Editing a nanobody against an Aurantimonas peptidoglycan-binding domain

The surface covered by this nanobody is a mostly helical face of a peptidoglycan-binding domain-containing protein from Aurantimonas, formed by stretches that lie far apart in sequence. All structures and binding effects described here were computed, not measured.

Target sequence: MSPTLKERDESMDVYALQIVLGALGYCTSMDGTYGRMTTNAVSHFQEKHKLPMTGEADSRTARRIKLEIQERGRRLRSAALAAGQVA

Starting nanobody: QVQLQESGGGLVQAGESLRLSCAASGGSLEDFVLGWFRQAPGKEREFVASIDWFGIMNYAMDFVKGRFTISRDNSKNTLYLQMNSLKPEDTAVYYCAAFDVGYLPFGGSFEYYWGQGTQVTVSS

Folding the sequences together gives this model.
């Protein structure tokens, strides 16, 4: 499957992870480098979702992050639709 | 297939402002996370700012956050970067990027699109 993202990785996939973690409310750097802040943000996500706290975005962690950001998007779209229909 | 084209670059004096635009064709940007990146001569491309489909913004460093503002106008299918109080160290080619969050890379390749870049040159 996809390779695990972990400390010292530098890539566009790391940027995407950092952007998504920021959108979920986690404090992380936005530099495309999997540094200490990104490791900490992933660890906090893992703890909240009862995943092994490795600090690495393995396939299990990445899948859960994807589910959470998709669910957040659905909730926000539903709230916006309801507000637009109030008038 | 989304295609991105930046505009608004140029030569300016330190302390002046520029507004970069990134227009999309071939698809709507409304479901994308959008970003600006820059690459100075001899350096690697670096993150500047991003804005998600909810309007939540992130900036690379505090010094750019105070001077730069990212925004999006989905009705015009366009991303913007307002750059104020420009400094010579802001000289770079600026690229826009769009990230399709429907295919997050956490189980495969990430889908993202780059523009061709626009040159910003700030003289002292």
């Amino acid at each position: 499957m996809s390779p695990t993202l972990k400390e010292r990785d530098e890539s566009m996939d790391v940027y995407a992870l950092q952007i998504v973690l920021g959108a979920l409310g986690y404090c992380t750097s936005m530099d495309g480098t999997y540094g200490r802040m990104t490791t900490n943000a992933v660890s906090h996500f893992q703890e909240k979702h009862k995943l092994p706290m490795t600090g690495e975005a393995d396939s299990r962690t990445a899948r859960r992050i994807k589910l959470e950001i998709q669910e957040r998007g659905r909730r926000l779209r539903s709230a916006a639709l309801a507000a637009g229909q109030v008038a | 297939q989304v295609q991105l084209q930046e505009s608004g670059g140029g030569l300016v004096q330190a302390g002046e402002s520029l507004r970069l635009s990134c227009a999309a064709s071939g698809g709507s940007l409304e479901d994308f996370v959008l970003g600006w990146f820059r690459q100075a001569p001899g350096k690697e491309r670096e993150f500047v700012a991003s804005i998600d489909w909810f309007g939540i913004m992130n900036y690379a460093m505090d010094f750019v956050k105070g001077r730069f503002t990212i925004s999006r106008d989905n009705s015009k299918n366009t991303l913007y970067l307002q750059m104020n109080s420009l400094k010579p160290e802001d000289t770079a080619v600026y690229y826009c990027a769009a990230f399709d969050v429907g295919y997050l890379p956490f189980g495969g390749s990430f889908e993202y699109y780059w523009g061709q870049g626009t040159q910003v040159t700030v003289s002292s």

Numbering is sequential along each chain rather than by an antibody scheme. Each trial edited the incumbent, the best nanobody so far.

Trial 1. The predicted effect of changing leucine 104 to glutamine and phenylalanine 106 to glycine, both in CDR3, was about neutral. Neither the starting design nor the variant could be placed reliably on the target, and the start remained the incumbent.

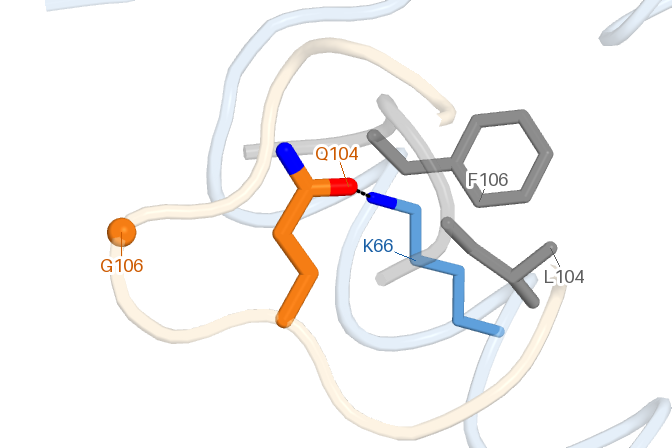
Leucine 104 to glutamine and phenylalanine 106 to glycine near target Lys66, with the old binder overlaid on the new pose (old side chains gray, new orange, target residues blue). Only one of the repeated predictions is pictured each time, with dashes for its possible hydrogen bonds; the discussion ignores those that don't recur across predictions.

Trial 2. The phenylalanine 106 to isoleucine form was predicted to grip the target about as tightly as the incumbent. Exchanging the ring for a branched chain left the pose uncertain, and the edit was dropped.

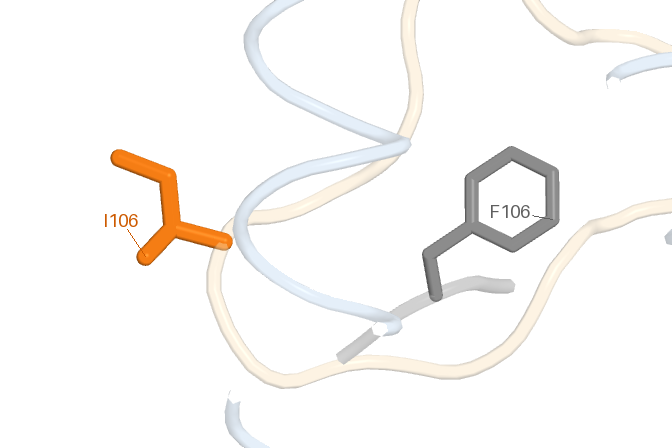
Phenylalanine 106 to isoleucine, old binder overlaid on the new pose, with no target residue close enough to draw.

Trial 3. According to the prediction, the CDR3 variant with glycine 102 to tyrosine, proline 105 to leucine and phenylalanine 106 to threonine bound much like the incumbent. There was still no dependable interface to interpret, and nothing was kept.

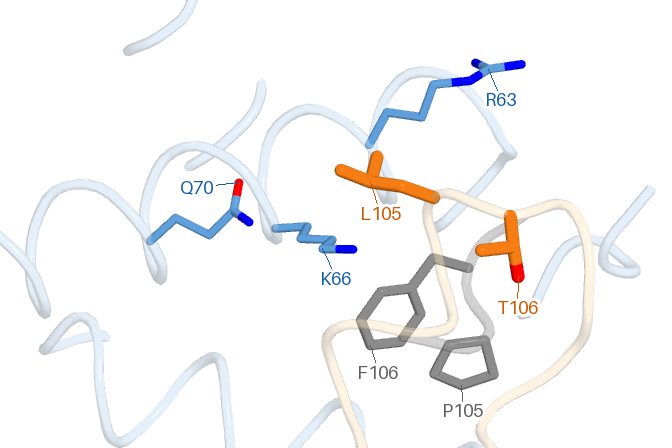
Proline 105 to leucine and phenylalanine 106 to threonine, overlaid on the new pose near target Arg63, Lys66 and Gln70.

Trial 4. Asparagine 58 to glutamine in CDR2, with phenylalanine 99 to leucine, glycine 108 to arginine and glutamate 111 to aspartate in CDR3, had a favorable computed effect. A credible pose emerged, in which Gln58 hydrogen-bonded to the backbone of target Ile19 and lay against target Gly22, while Leu99 met target Ala16. Arg108 and Asp111 made no consistent contact. Glutamine's extra reach may have helped, but no edit was tested alone. All four were carried forward.

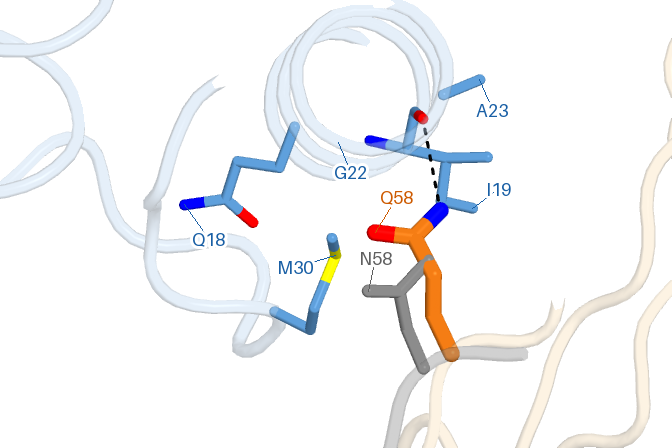
Asparagine 58 to glutamine beside target Ile19, Gly22 and Met30.

Trial 5. The form with valine 33 to threonine in CDR1, plus proline 105 to isoleucine, phenylalanine 106 to leucine and glycine 107 to arginine, was expected to hold about as tightly. Position 33 still grazed target Ile19, while the edited CDR3 stretch lost its backbone hydrogen bonds to target Ser2 and its packing on target Ala62, Arg63 and Lys66. The contacts do not explain why this cost so little. The incumbent stayed.

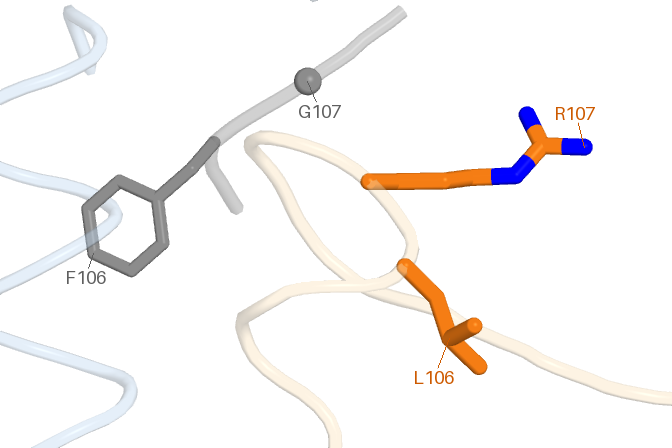
Phenylalanine 106 to leucine and glycine 107 to arginine, overlaid on the new pose with no target residue nearby.

Trial 6. In the prediction, the variant with valine 33 to isoleucine and proline 105 to leucine bound better than the incumbent. One carbon larger, Ile33 rested against target Ile19, which valine had only brushed, whereas Leu105 gave up proline's contact with target Ala62. The binder's Leu99 also reached Ile19, and its Tyr112 hydrogen-bonded to the backbone of target Ala16. Fuller burial of Ile19 is a plausible reason for the gain. Both edits were kept.

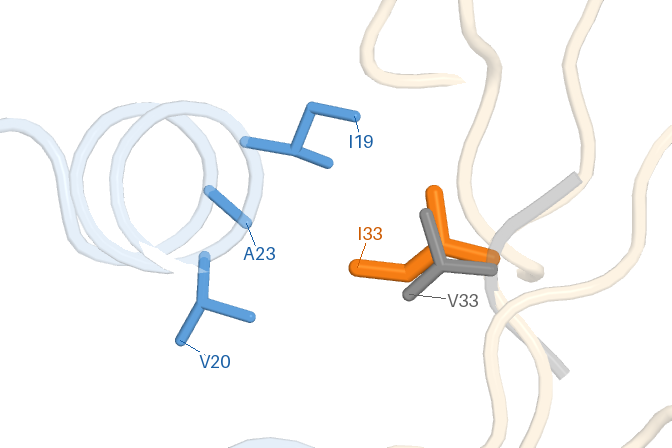
Valine 33 to isoleucine beside target Ile19, Val20 and Ala23.

Trial 7. The modelled effect of aspartate 31 to leucine, isoleucine 33 to leucine and glycine 102 to serine was severely detrimental. In the incumbent, CDR1's Asp31 formed a salt bridge with target Arg77, Ile33 covered target Ile19, and the Gly102 backbone bonded to target Lys66. The variant had no reliable pose, so the damage could not be traced to one edit, and it was discarded.

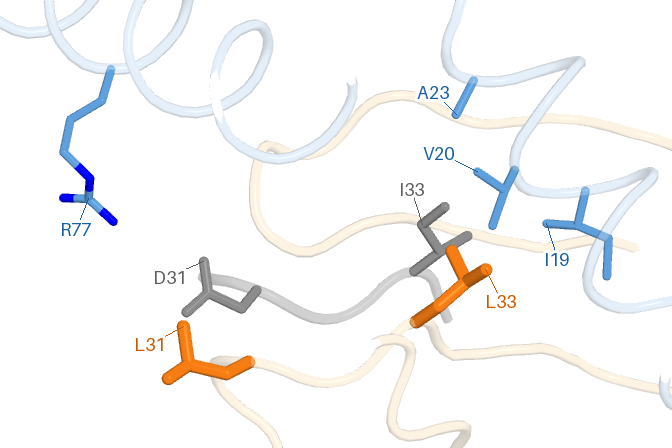
Aspartate 31 to leucine and isoleucine 33 to leucine, with target Ile19, Val20, Ala23 and Arg77.

Trial 8. The form with serine 50 to lysine in CDR2, plus leucine 105 to phenylalanine, phenylalanine 106 to alanine and tyrosine 112 to proline in CDR3, was predicted to grip far less tightly. Of the residues replaced, only Tyr112 had been well engaged, packing against target Met12 and Ala16 and hydrogen-bonding to their backbones. Proline could hardly replace that, though a lysine near target Ile19 may also have hurt. The pose became uncertain, and the incumbent stood.

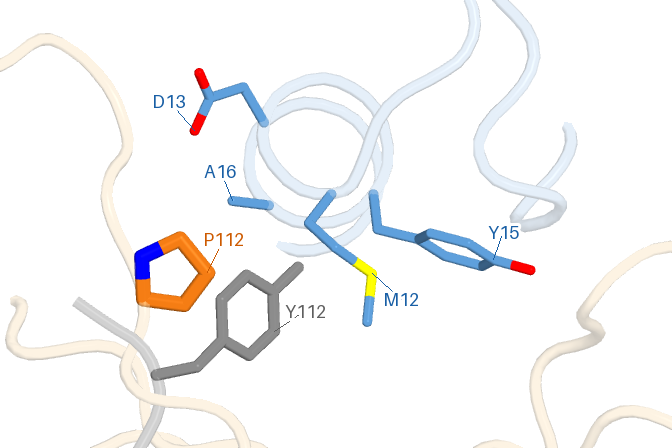
Tyrosine 112 to proline, with target Met12, Asp13, Tyr15 and Ala16.

Trial 9. According to the prediction, the variant with glycine 102 to serine, serine 109 to glycine and tyrosine 112 to phenylalanine bound better. Phe112 lost tyrosine's hydrogen bonds but added target Ile19 to its contacts with Met12 and Ala16, suggesting that a plain ring suited this nonpolar patch. The Gly109 backbone bonded to target Asp13, and the backbone bond at 102 moved from target Lys66 to Gln70. All three edits entered the incumbent, their separate shares unknown.

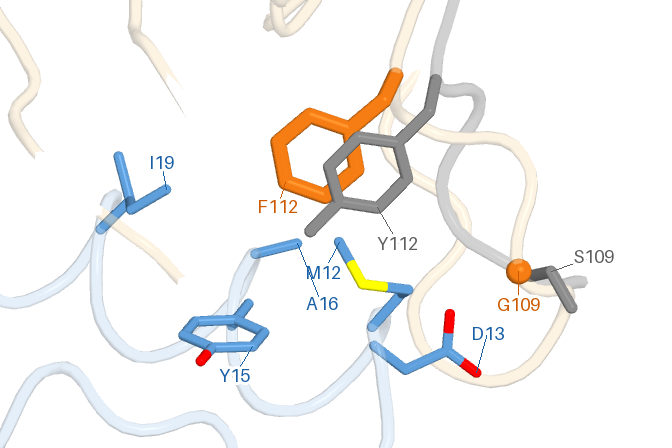
Tyrosine 112 to phenylalanine and serine 109 to glycine near target Met12, Asp13, Ala16 and Ile19.

Trial 10. The computed effect of tryptophan 53 to alanine in CDR2 and phenylalanine 112 to methionine was strongly detrimental. Trp53 had spread across target Ile69, Arg72, Gly73 and Leu76, and alanine held none of them. Met112 kept target Ala16 but lost Met12 and Ile19. Two hydrophobic patches were thinned at once, so either could have dominated, and neither edit was kept.

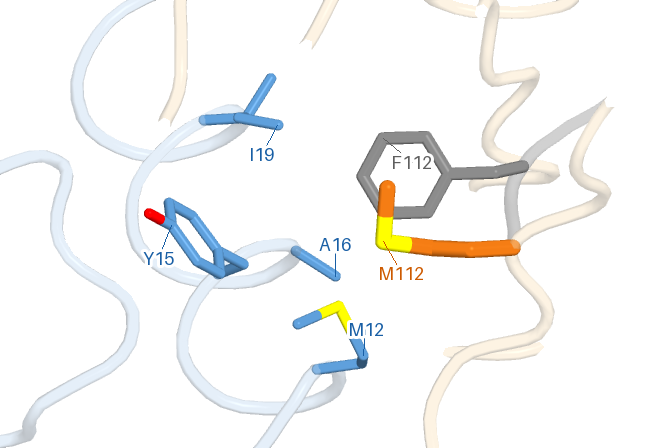
Phenylalanine 112 to methionine beside target Met12, Tyr15, Ala16 and Ile19.

Trial 11. The aspartate 52 to serine form, edited in CDR2, was predicted to grip more tightly. Asp52 had made a salt bridge with target Arg72, and serine made no lasting contact, but the binder's nearby Phe54 gained packing against target Ile69. An exposed salt bridge often barely repays the water it displaces, and a small neutral residue may have let the ring settle better. Ser52 was carried forward.

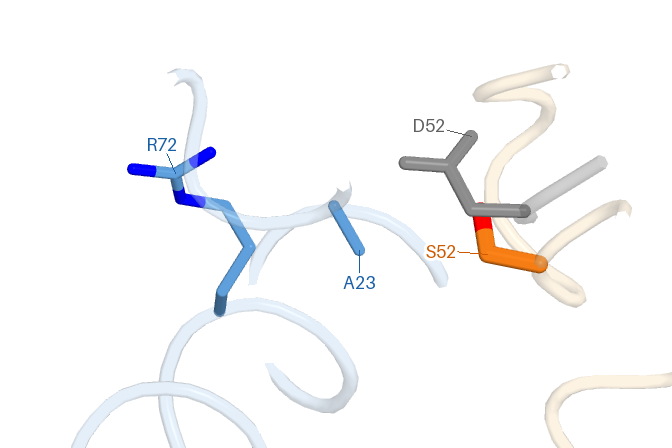
Aspartate 52 to serine, with target Ala23 and Arg72.

Trial 12. As modelled, the phenylalanine 106 to serine variant bound about as well as the incumbent. The ring had touched target Ala16, Leu17, Val20, Ala62 and Ile65, whereas serine only skimmed target Ser2. However, the binder's Leu104 took up Ala16 and Ile65, and its Leu105 reached target Leu5, so neighbouring leucines apparently compensated. The incumbent retained Phe106.

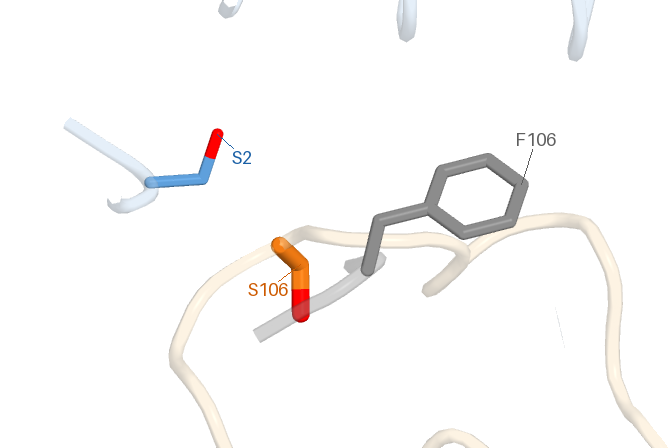
Phenylalanine 106 to serine, overlaid on the new pose near target Ser2.

Trial 13. The predicted effect of serine 52 to aspartate, phenylalanine 106 to serine and glycine 107 to glutamate was detrimental. Ser106 and Glu107 made backbone hydrogen bonds to target Ser2, but the ring's packing was gone. Asp52 merely brushed target Ala23, and the binder's Phe54 and Phe37 lost target Ile69 and Ile19, respectively. The new bonds seemingly could not offset the lost packing, and the set was dropped.

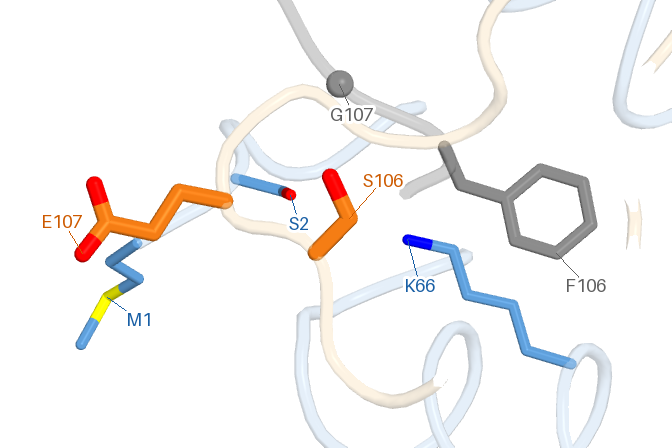
Phenylalanine 106 to serine and glycine 107 to glutamate, overlaid on the new pose near target Met1, Ser2 and Lys66.

Trial 14. The form with serine 50 to proline, phenylalanine 54 to tryptophan, serine 102 to alanine and leucine 105 to methionine was expected to hold far less tightly. The larger ring at 54 left target Ile69 and Arg72 and reached Arg77, while the binder's Phe37 packing and Gln58 hydrogen bond at target Ile19 both disappeared. Proline may have distorted the strand leading into CDR2. Despite backbone bonds from Ala102 to target Lys66 and Gln70, the incumbent stayed.

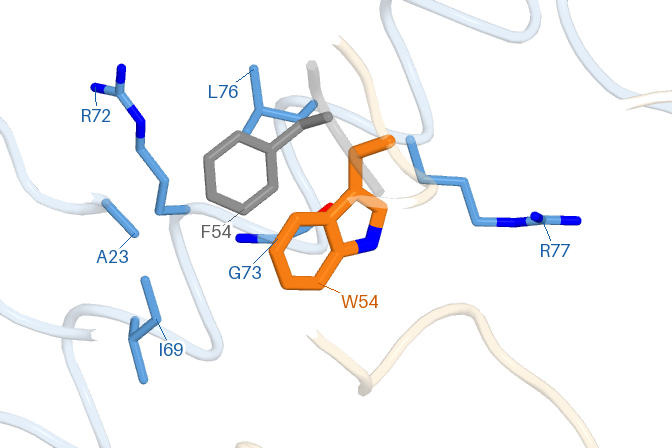
Phenylalanine 54 to tryptophan among target Ile69, Arg72, Gly73, Leu76 and Arg77.

Trial 15. According to the prediction, the tryptophan 53 to lysine variant bound worse than the incumbent. Tryptophan had lain over target Gly73, where the absence of a side chain leaves room for a flat ring. Lysine instead brought a positive charge close to target Arg77, and the binder's Phe54 slipped off target Ile69. Repulsion and lost packing probably both contributed, and Trp53 was retained.

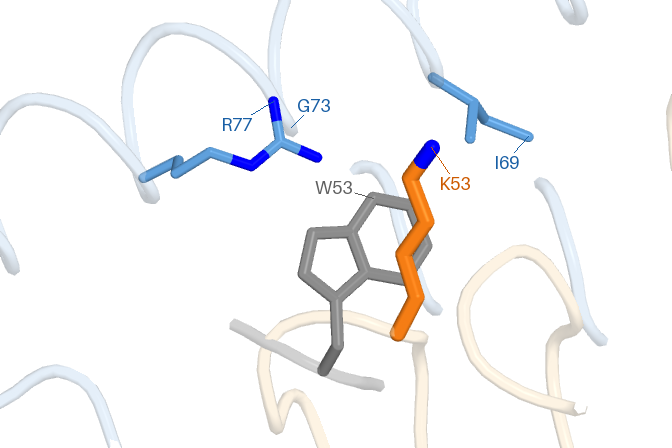
Tryptophan 53 to lysine near target Ile69, Gly73 and Arg77.

Trial 16. Serine 52 to aspartate, phenylalanine 54 to isoleucine and glycine 107 to glutamate together had an unfavorable computed effect. Phe54 had spanned target Ile69, Arg72, Gly73 and Leu76, of which isoleucine held only Leu76. Asp52 made glancing contacts, and a backbone bond from Glu107 to target Ser2 apparently did not make up the difference. None was kept.

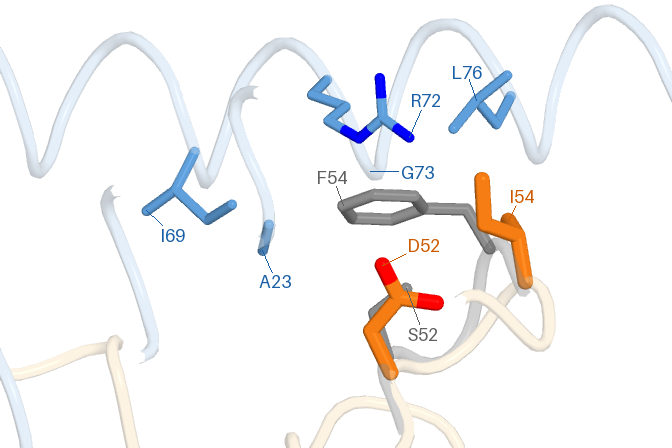
Phenylalanine 54 to isoleucine and serine 52 to aspartate, with target Ala23, Ile69, Arg72 and Leu76.

Trial 17. The form with only phenylalanine 54 to isoleucine was predicted to grip less tightly. Ile54 touched target Arg72 and Leu76 but missed Ile69 and Gly73. This isolated edit suggested that hydrophobicity alone was insufficient and that the ring's length and flatness mattered. Phe54 stayed.

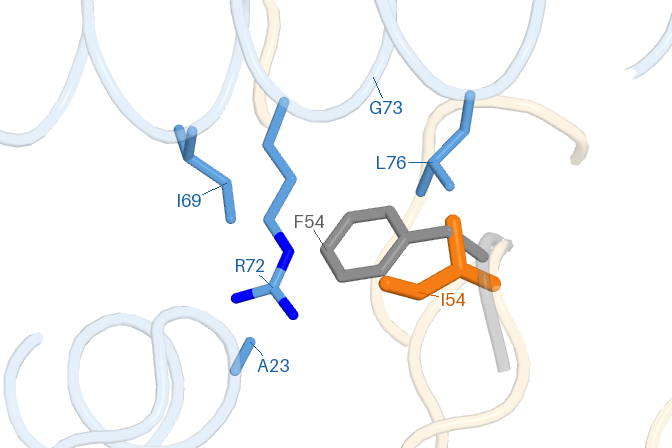
Phenylalanine 54 to isoleucine beside target Ile69, Arg72, Gly73 and Leu76.

Trial 18. In the prediction, the variant with serine 28 to asparagine in CDR1, serine 52 to aspartate and glycine 107 to glutamate bound worse. Position 28 stayed out of contact, and Glu107 only grazed target Ser2. Asp52 regained its salt bridge with target Arg72 while the binder's Phe54 lost target Ile69, mirroring trial 11, although the other edits may have contributed. The variant was set aside.

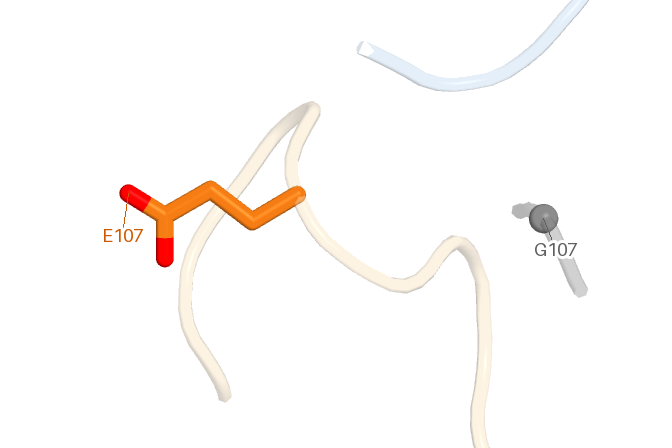
Glycine 107 to glutamate, overlaid on the new pose with no target residue close enough to draw.

Trial 19. The modelled effect of serine 52 to aspartate, tryptophan 53 to lysine and phenylalanine 106 to serine was detrimental. Asp52 paired with target Arg72, but Lys53 sat near the like-charged target Arg77, and the binder's Phe54 again lost target Ile69. Ser106 shed the ring's packing, but since that edit alone had been neutral, the CDR2 edits were the likelier cause. The incumbent was unchanged.

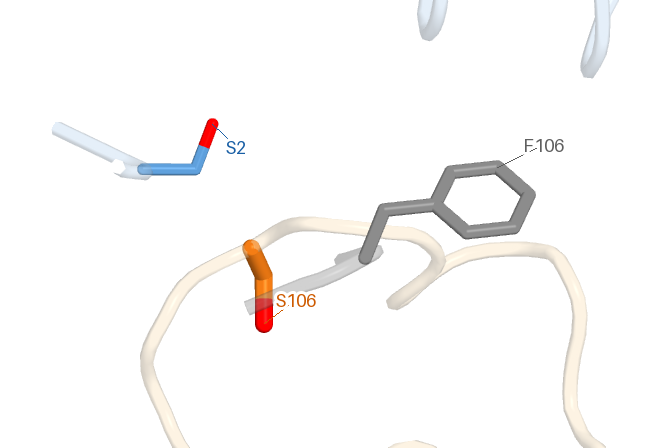
Phenylalanine 106 to serine near target Ser2, with the old binder overlaid on the new pose.

The best design overall came from trial 11 and also carried the edits of trials 4, 6 and 9. It had a confidently modelled interface and was predicted to bind far better than the start.

Final nanobody: QVQLQESGGGLVQAGESLRLSCAASGGSLEDFILGWFRQAPGKEREFVASISWFGIMQYAMDFVKGRFTISRDNSKNTLYLQMNSLKPEDTAVYYCAALDVSYLLFGRGFDFYWGQGTQVTVSS

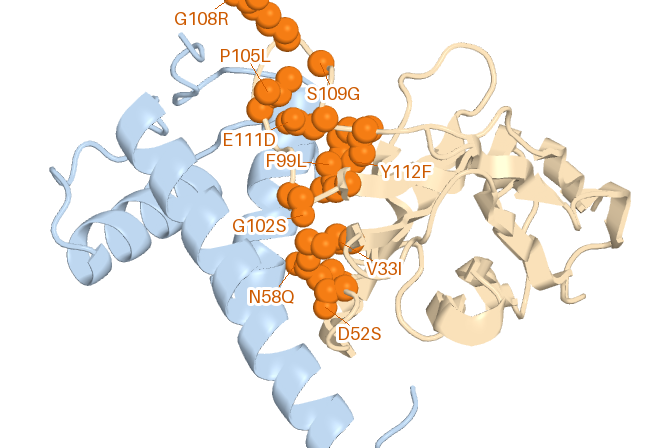
The final complex, with the target pale blue, the binder pale orange and side chains that differ from the start as orange spheres.

On this target, the predictions favor covering two largely nonpolar patches. The first, around target Met12, Tyr15, Ala16 and Ile19, suits aliphatic side chains at binder positions 33 and 99 and a phenyl ring at 112, supported by framework Phe37, Phe47 and Trp114, with a glutamine at 58 to reach the target backbone. Those edits arrived in groups, so their individual worth is less certain. The second, from target Ile69 to Leu76, suits the binder's Trp53 and Phe54 with a small neutral residue at 52, each preference backed by a single edit. At its edge, the binder's acidic Glu30 and Asp31 pair with target Arg77, while binder position 106 is more forgiving than its extensive packing suggests. The predictions argue against a positive charge at 53, trading the ring at 54 for a branched chain and, less certainly, removing the ring at 112. They also disfavor aspartate at 52, even when it offers a salt bridge.